# A nanobody against an SRPBCC family protein

The binder covers a patch of an SRPBCC family protein from an Acholeplasmataceae bacterium, where two helical stretches, a loop and a β-strand meet. The surface mixes hydrophobic side chains, charged groups and accessible backbone. All structures and binding effects here are computed, not measured.

Target: MKYQCAVVIDAAIEKVTASFLEIMIMSRTLAPGSETVFSYNLGDREVVMKETIESCDLPGELVVIYEIDGVWNRCVNRFTEEDGKVVFTIESEFVFADDPPVNEENFRNKTQKQMEDFKALVEGNL

Starting nanobody: EVQLVESGGGLVEAGGSLRLSCVASGLNLRTYLMAWFRQVPGQEREFVSHIMWLFDRIYYADSVKGRFTISRDNAKNAMYLQMNELKPDDTAVYYCAAARPGSRRATSSEEYDFWGQGTQVTVSS

Numbering is sequential along each chain, not an antibody scheme. Swaps are always in the binder, and each variant is compared with the parent, the best design so far.

## F55L

In CDR2, F55 rests against target I23, M24, D117, F118 and L121. Can leucine fill the same space?

Prediction: Computed binding goes down. L55 touches only target M24 and Q114, and some binder contacts elsewhere fade. Leucine probably covers too little of this largely hydrophobic patch.

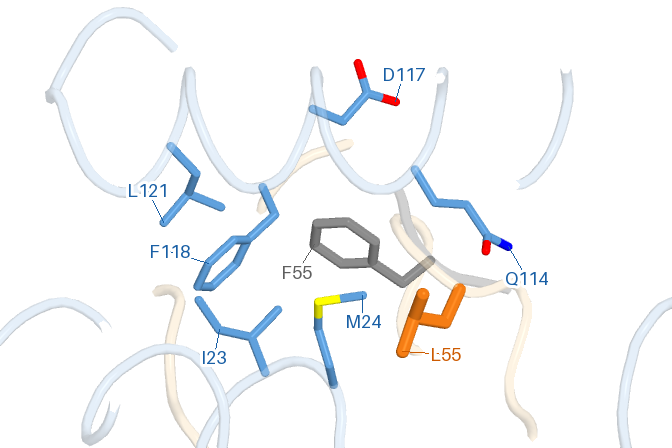
F55L beside target I23, M24, F118 and L121, with the old side chain gray, the new one orange and target residues blue. Dashes in these pictures mark polar contacts in a single prediction; some don't hold up in repeat predictions, and the text doesn't count them.

## T107N

T107, in CDR3, has no steady contact with the target. What does asparagine do here?

Prediction: Computed binding goes down sharply, and the binder has no reliable placement. Contacts do not explain this; threonine may help shape the loop.

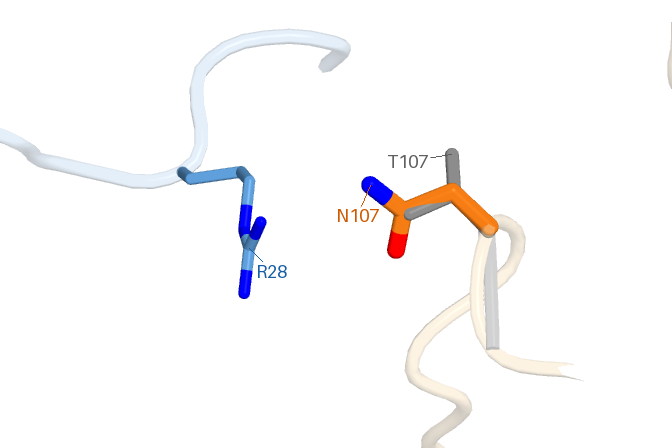
T107N near target R28, overlaid on the parent's pose.

## F55Y

Tyrosine adds a hydroxyl to the F55 ring, which lies against target I23, M24, D117, F118 and L121. How does that play out?

Prediction: Computed binding goes down. Y55 keeps target I23 and M24, touches Q114 and hydrogen-bonds to the F118 backbone, but no longer packs against D117, F118 or L121. The new bond apparently cannot repay that loss.

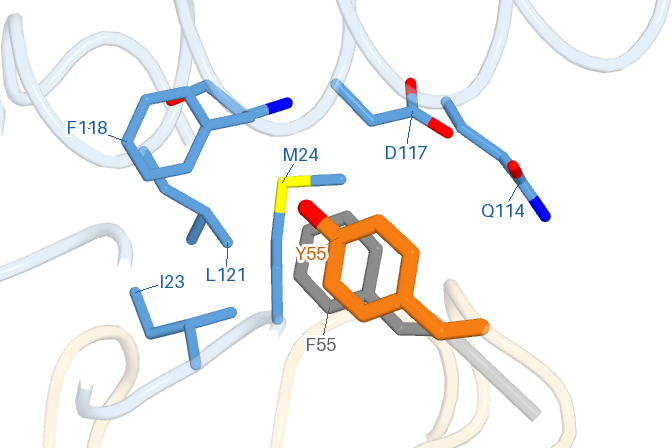
F55Y among target I23, M24, Q114 and F118.

## F55Q + D56S + I58N

F55 covers the hydrophobic patch. D56 hydrogen-bonds to target N41 and touches Y40, while I58 pairs with the S39 backbone and touches E46. What happens with polar, uncharged residues at all three?

Prediction: There is a large drop in computed binding, and the pose is uncertain. Lost hydrophobic packing is a plausible cause, though no swap is isolated.

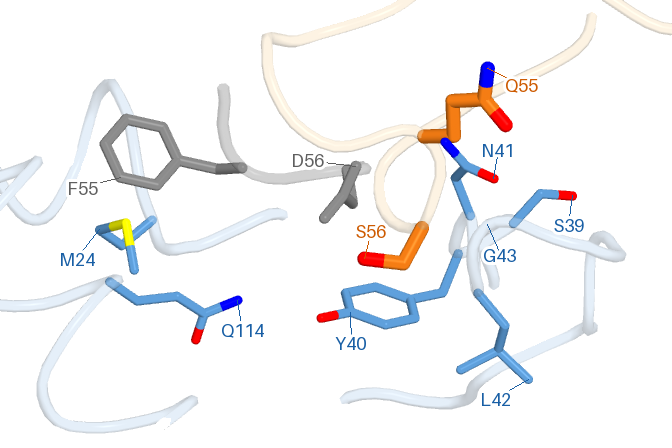
F55Q and D56S near target M24, Y40 and N41, overlaid on the parent's pose.

## F55L + I58L

F55 lies on target I23 and its neighbours, and I58 against S39 and E46. How do two leucines compare?

Prediction: Computed binding goes down, with no dependable pose. F55L is already unfavorable alone, so the effect of I58L is unclear.

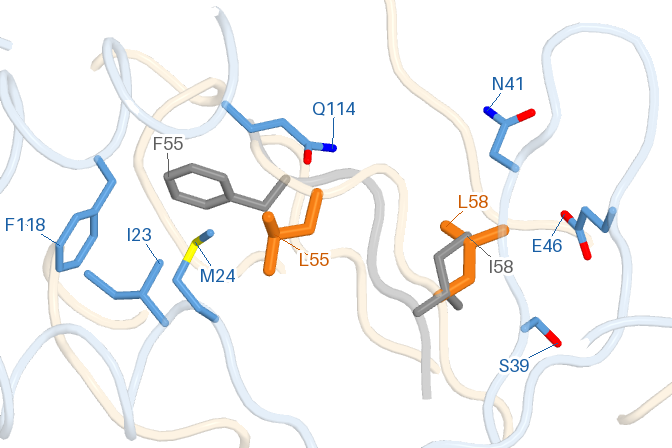
F55L and I58L with target M24, S39, E46 and F118.

## I58M + R104L

I58 runs along target S39, and R104 in CDR3 touches target E22 and forms a backbone hydrogen bond with it. Do methionine and leucine suit these places?

Prediction: Computed binding goes down steeply, and the complex is poorly defined. Leucine may be a poor neighbour for acidic E22, but either swap could be responsible.

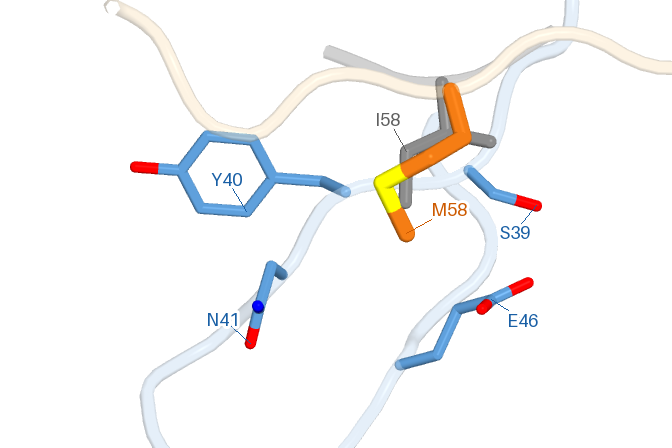
I58M beside target S39, Y40, N41 and E46.

## L54V + F55I + D56S

L54 touches target D117, F55 the hydrophobic patch, and D56 target Y40 and N41. What follows from shrinking all three?

Prediction: No clear pose emerges, and computed binding goes far down. The smaller side chains may together leave gaps beneath CDR2.

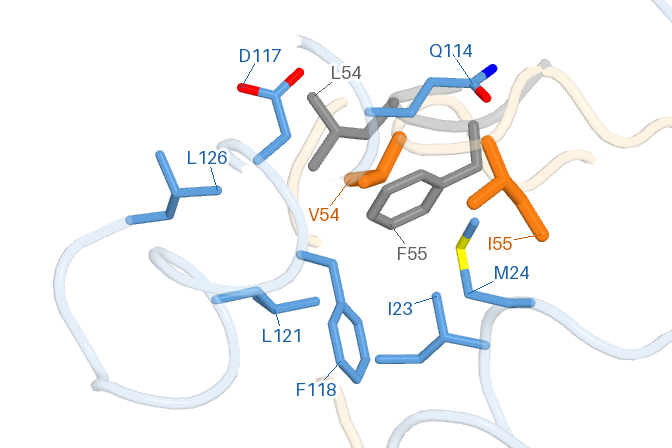
L54V and F55I near target I23, D117 and L121, overlaid on the parent's pose.

## R104K + R105L

R104 contacts target E22, while R105 lies against target M26 and hydrogen-bonds to its backbone. Can lysine and leucine stand in?

Prediction: Computed binding goes down, and the placement is doubtful. Lysine keeps the charge, but leucine has no side-chain hydrogen-bond donor, which may matter at 105.

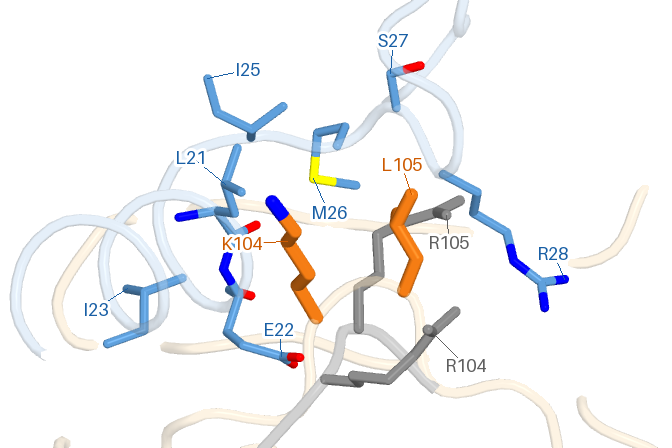
R104K and R105L near target E22, M26 and R28, overlaid on the parent's pose.

## I58K

I58 packs against target S39 and acidic E46. What does a positive charge do here?

Prediction: It sends computed binding down sharply, leaving no trustworthy pose. The position probably needs nonpolar packing more than a charge partner for E46.

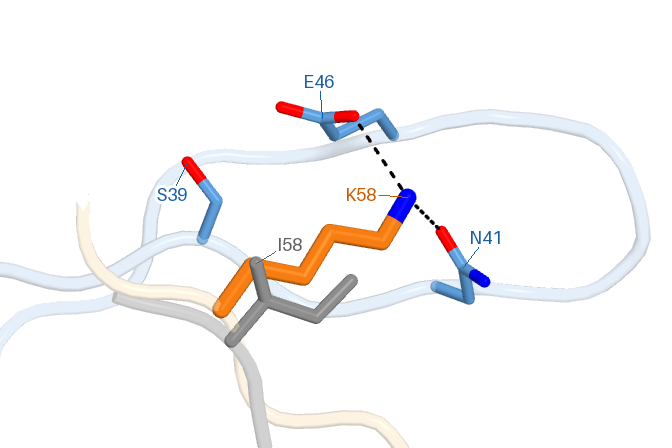
I58K beside target S39, N41 and E46.

## M52Q

M52, in CDR2, leans on target I23. How does similarly sized, polar glutamine fare?

Prediction: Computed binding goes up, and this variant becomes the parent. Q52 hydrogen-bonds to the target I23 backbone, likely satisfying a polar group that methionine only covers. Binder L54 gains target L121 as P101 loses it, and F55 gains target Q114.

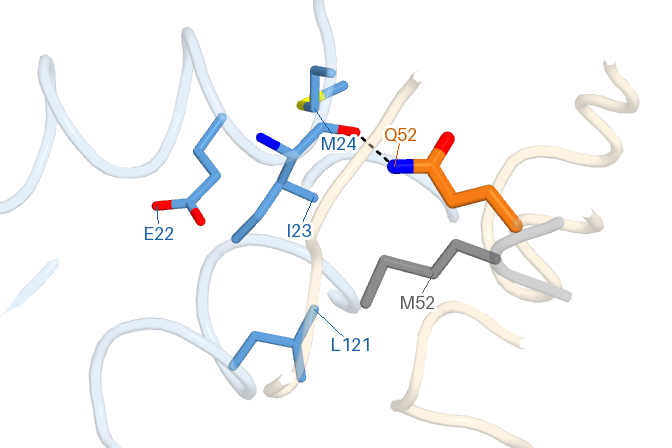
M52Q with target E22, I23, M24 and L121.

## L54Y + F55V + I58L

L54 now touches target D117 and L121, F55 sits on I23, M24, Q114 and F118, and I58 lines S39. What if the aromatic ring moves to 54 and leucine takes 58?

Prediction: Computed binding goes down a long way, without a settled pose. A ring at 54 may not replace one at 55, though the swaps cannot be separated.

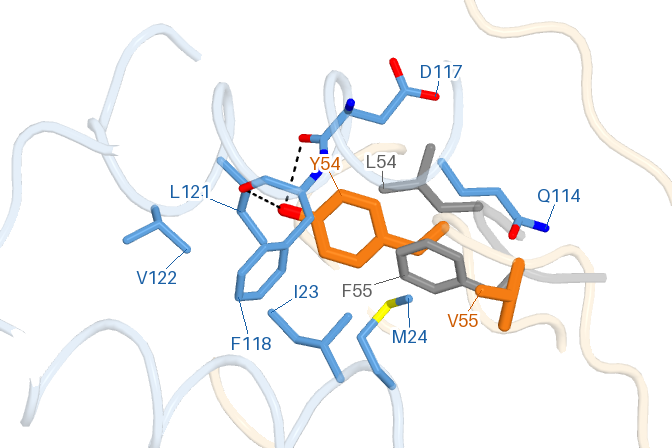
L54Y and F55V with target I23, D117, F118 and L121.

## R30Y + L54I + I58V

R30, in CDR1, is close to the like charge of target K113. L54 touches target D117 and L121, and I58 touches S39 and E46. What comes of removing that charge and altering both aliphatic side chains?

Prediction: A large fall in computed binding follows, and the pose is unreliable. Any relief from repulsion may be outweighed by poorer CDR2 packing.

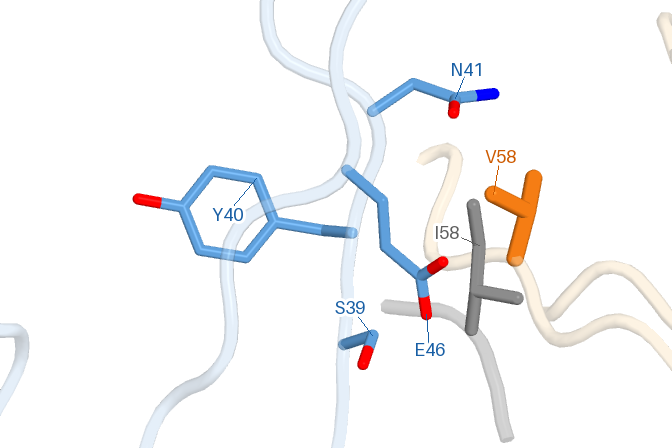
I58V beside target S39, Y40, N41 and E46.

## R105M

In this parent, R105 lies against target M26 and R28, close to the positive charge of R28. Is neutral methionine a better match?

Prediction: Computed binding goes down. M105 keeps target M26 and makes a backbone hydrogen bond with R28. These contacts do not explain the decline.

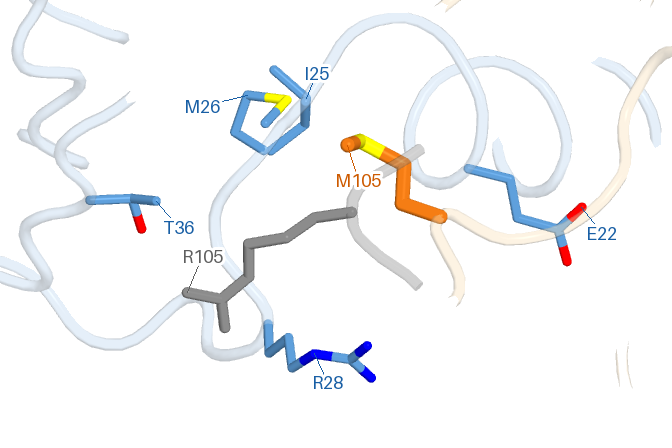
R105M with target I25, M26 and R28.

## I58M + G102Y + R104G

I58 packs against target S39 and E46. In CDR3, G102 only grazes target E22 and I23, and R104 rests on E22. What does redistributing the bulk do?

Prediction: Computed binding goes up, making this the parent. M58 keeps the backbone pairing with target S39 and also reaches Y40 and N41. Y102 covers target I23 and L121, and G104 pairs with the E22 backbone. Binder R105 gains hydrogen bonds to the target L21 and S27 backbones, while R57 loses its M26 contact and E51 salt bridge.

Glycine may let CDR3 settle closer as tyrosine buries hydrophobic surface, but the credit cannot be divided. The earlier drop with I58M + R104L evidently does not rule out methionine at 58.

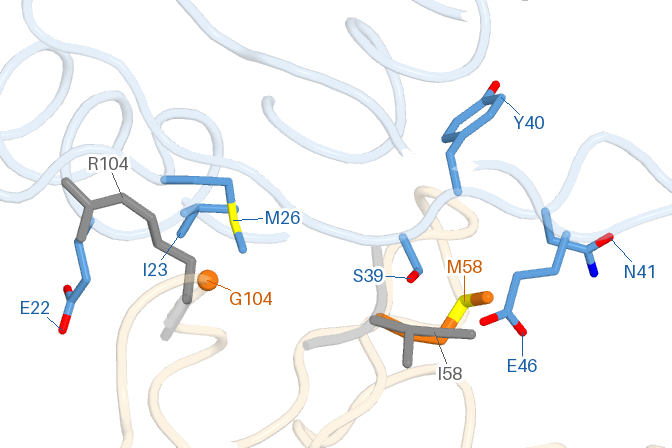
I58M and R104G with target E22, S39, Y40 and N41.

## R105M in the new parent

R105 now hydrogen-bonds to the target L21 and S27 backbones and lies against M26 and R28. How does methionine do in this setting?

Prediction: Computed binding goes down heavily. M105 touches target M26, R28 and T36 and keeps a backbone bond with R28, but the L21 and S27 bonds vanish. Binder F55, D56 and Y59 also lose contacts. The drop is probably larger this time because arginine has more hydrogen bonds to lose.

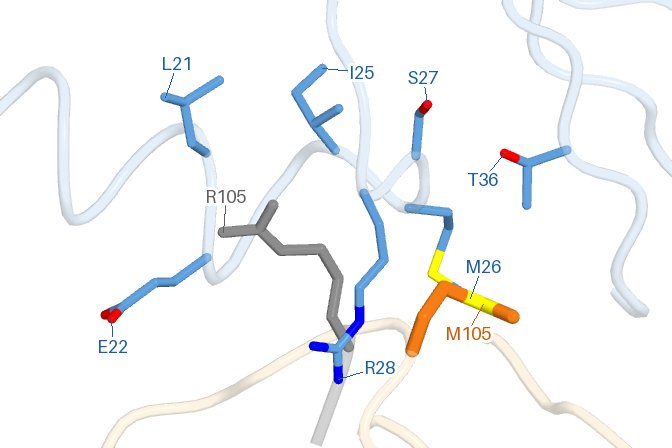
R105M with target L21, M26, S27 and R28.

## Y59M + P101A

Y59, in CDR2, packs against target M26 and F38, while P101 in CDR3 just brushes target E22. What is the effect of replacing both rings?

Prediction: Computed binding goes up, and both swaps enter the parent. M59 keeps only target M26, and A101 still just brushes E22. Binder R105 loses its S27 bond and sits near the charge of target R28. Contacts do not account for the gain; the loops may simply be less strained.

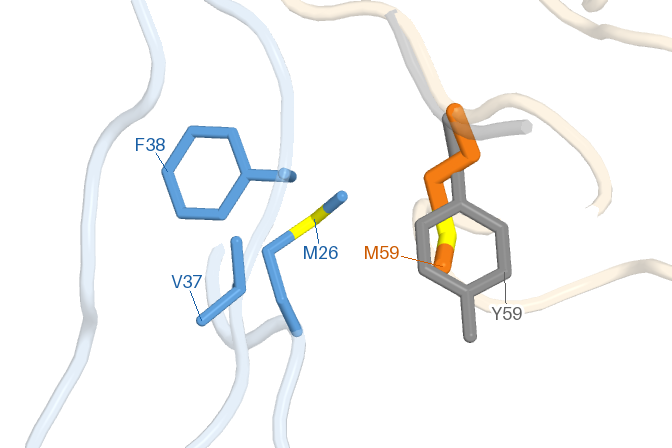
Y59M beside target M26, V37 and F38.

## R57I + Y102V + R105E

R57 hydrogen-bonds to the target M24 backbone and touches F38. Y102 covers target I23 and L121, and R105 bonds to the L21 and I25 backbones beside R28. How do two aliphatic residues and a reversed charge fare?

Prediction: Computed binding goes down sharply, with no credible pose. Glutamate could attract target R28, but the combination removes both arginines' hydrogen-bond donors and the tyrosine ring, a likely cost.

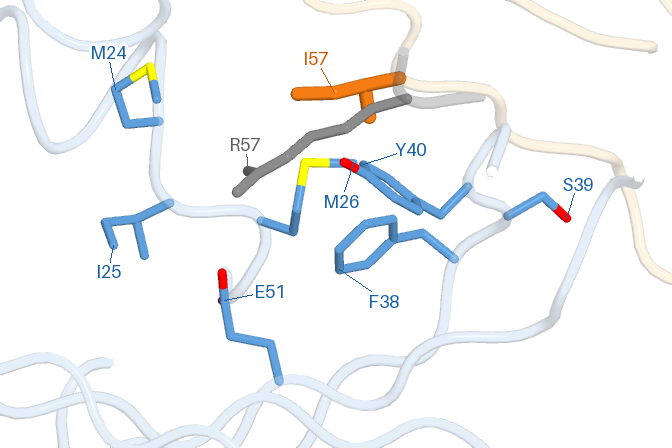
R57I near target M24, F38 and E51, overlaid on the parent's pose.

## What this target wants

The best design carries M52Q + I58M + Y59M + P101A + G102Y + R104G. Its computed binding is far above the start's, and its interface is predicted with confidence.

Final nanobody: EVQLVESGGGLVEAGGSLRLSCVASGLNLRTYLMAWFRQVPGQEREFVSHIQWLFDRMMYADSVKGRFTISRDNAKNAMYLQMNELKPDDTAVYYCAAARAYSGRATSSEEYDFWGQGTQVTVSS

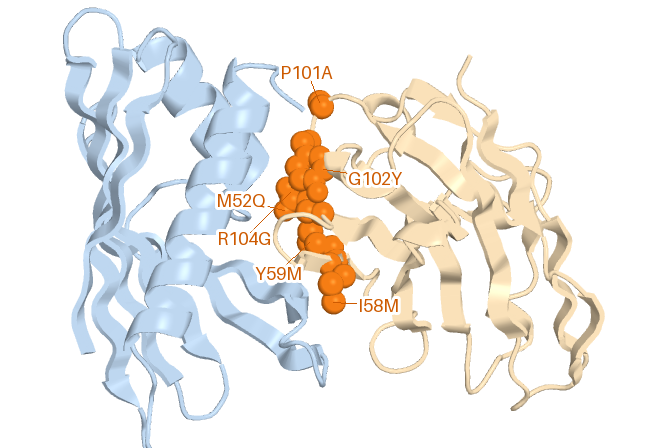
The final complex, with the target pale blue, the binder pale orange and changed side chains as orange spheres.

The predictions favor hydrophobic cover for target I23, M24, F118 and L121. Phenylalanine at binder position 55 does better than leucine or tyrosine, and L54 and Y102 flank it. Along the target strand, they favor nonpolar M58, with D56 and M58 pairing with the N41 and S39 backbones and framework Y60 hydrogen-bonding to E46.

They also favor hydrogen-bond partners for the target backbone from L21 to I25, supplied by binder Q52, R57, G104 and R105. Single swaps support Q52 and R105 directly, whereas M58, M59, A101, Y102 and G104 are supported only in combination.

The predictions argue against shrinking F55 or adding a hydroxyl to it, lysine at 58, asparagine at 107, and trading R105 for methionine, even though that arginine sits beside a like charge.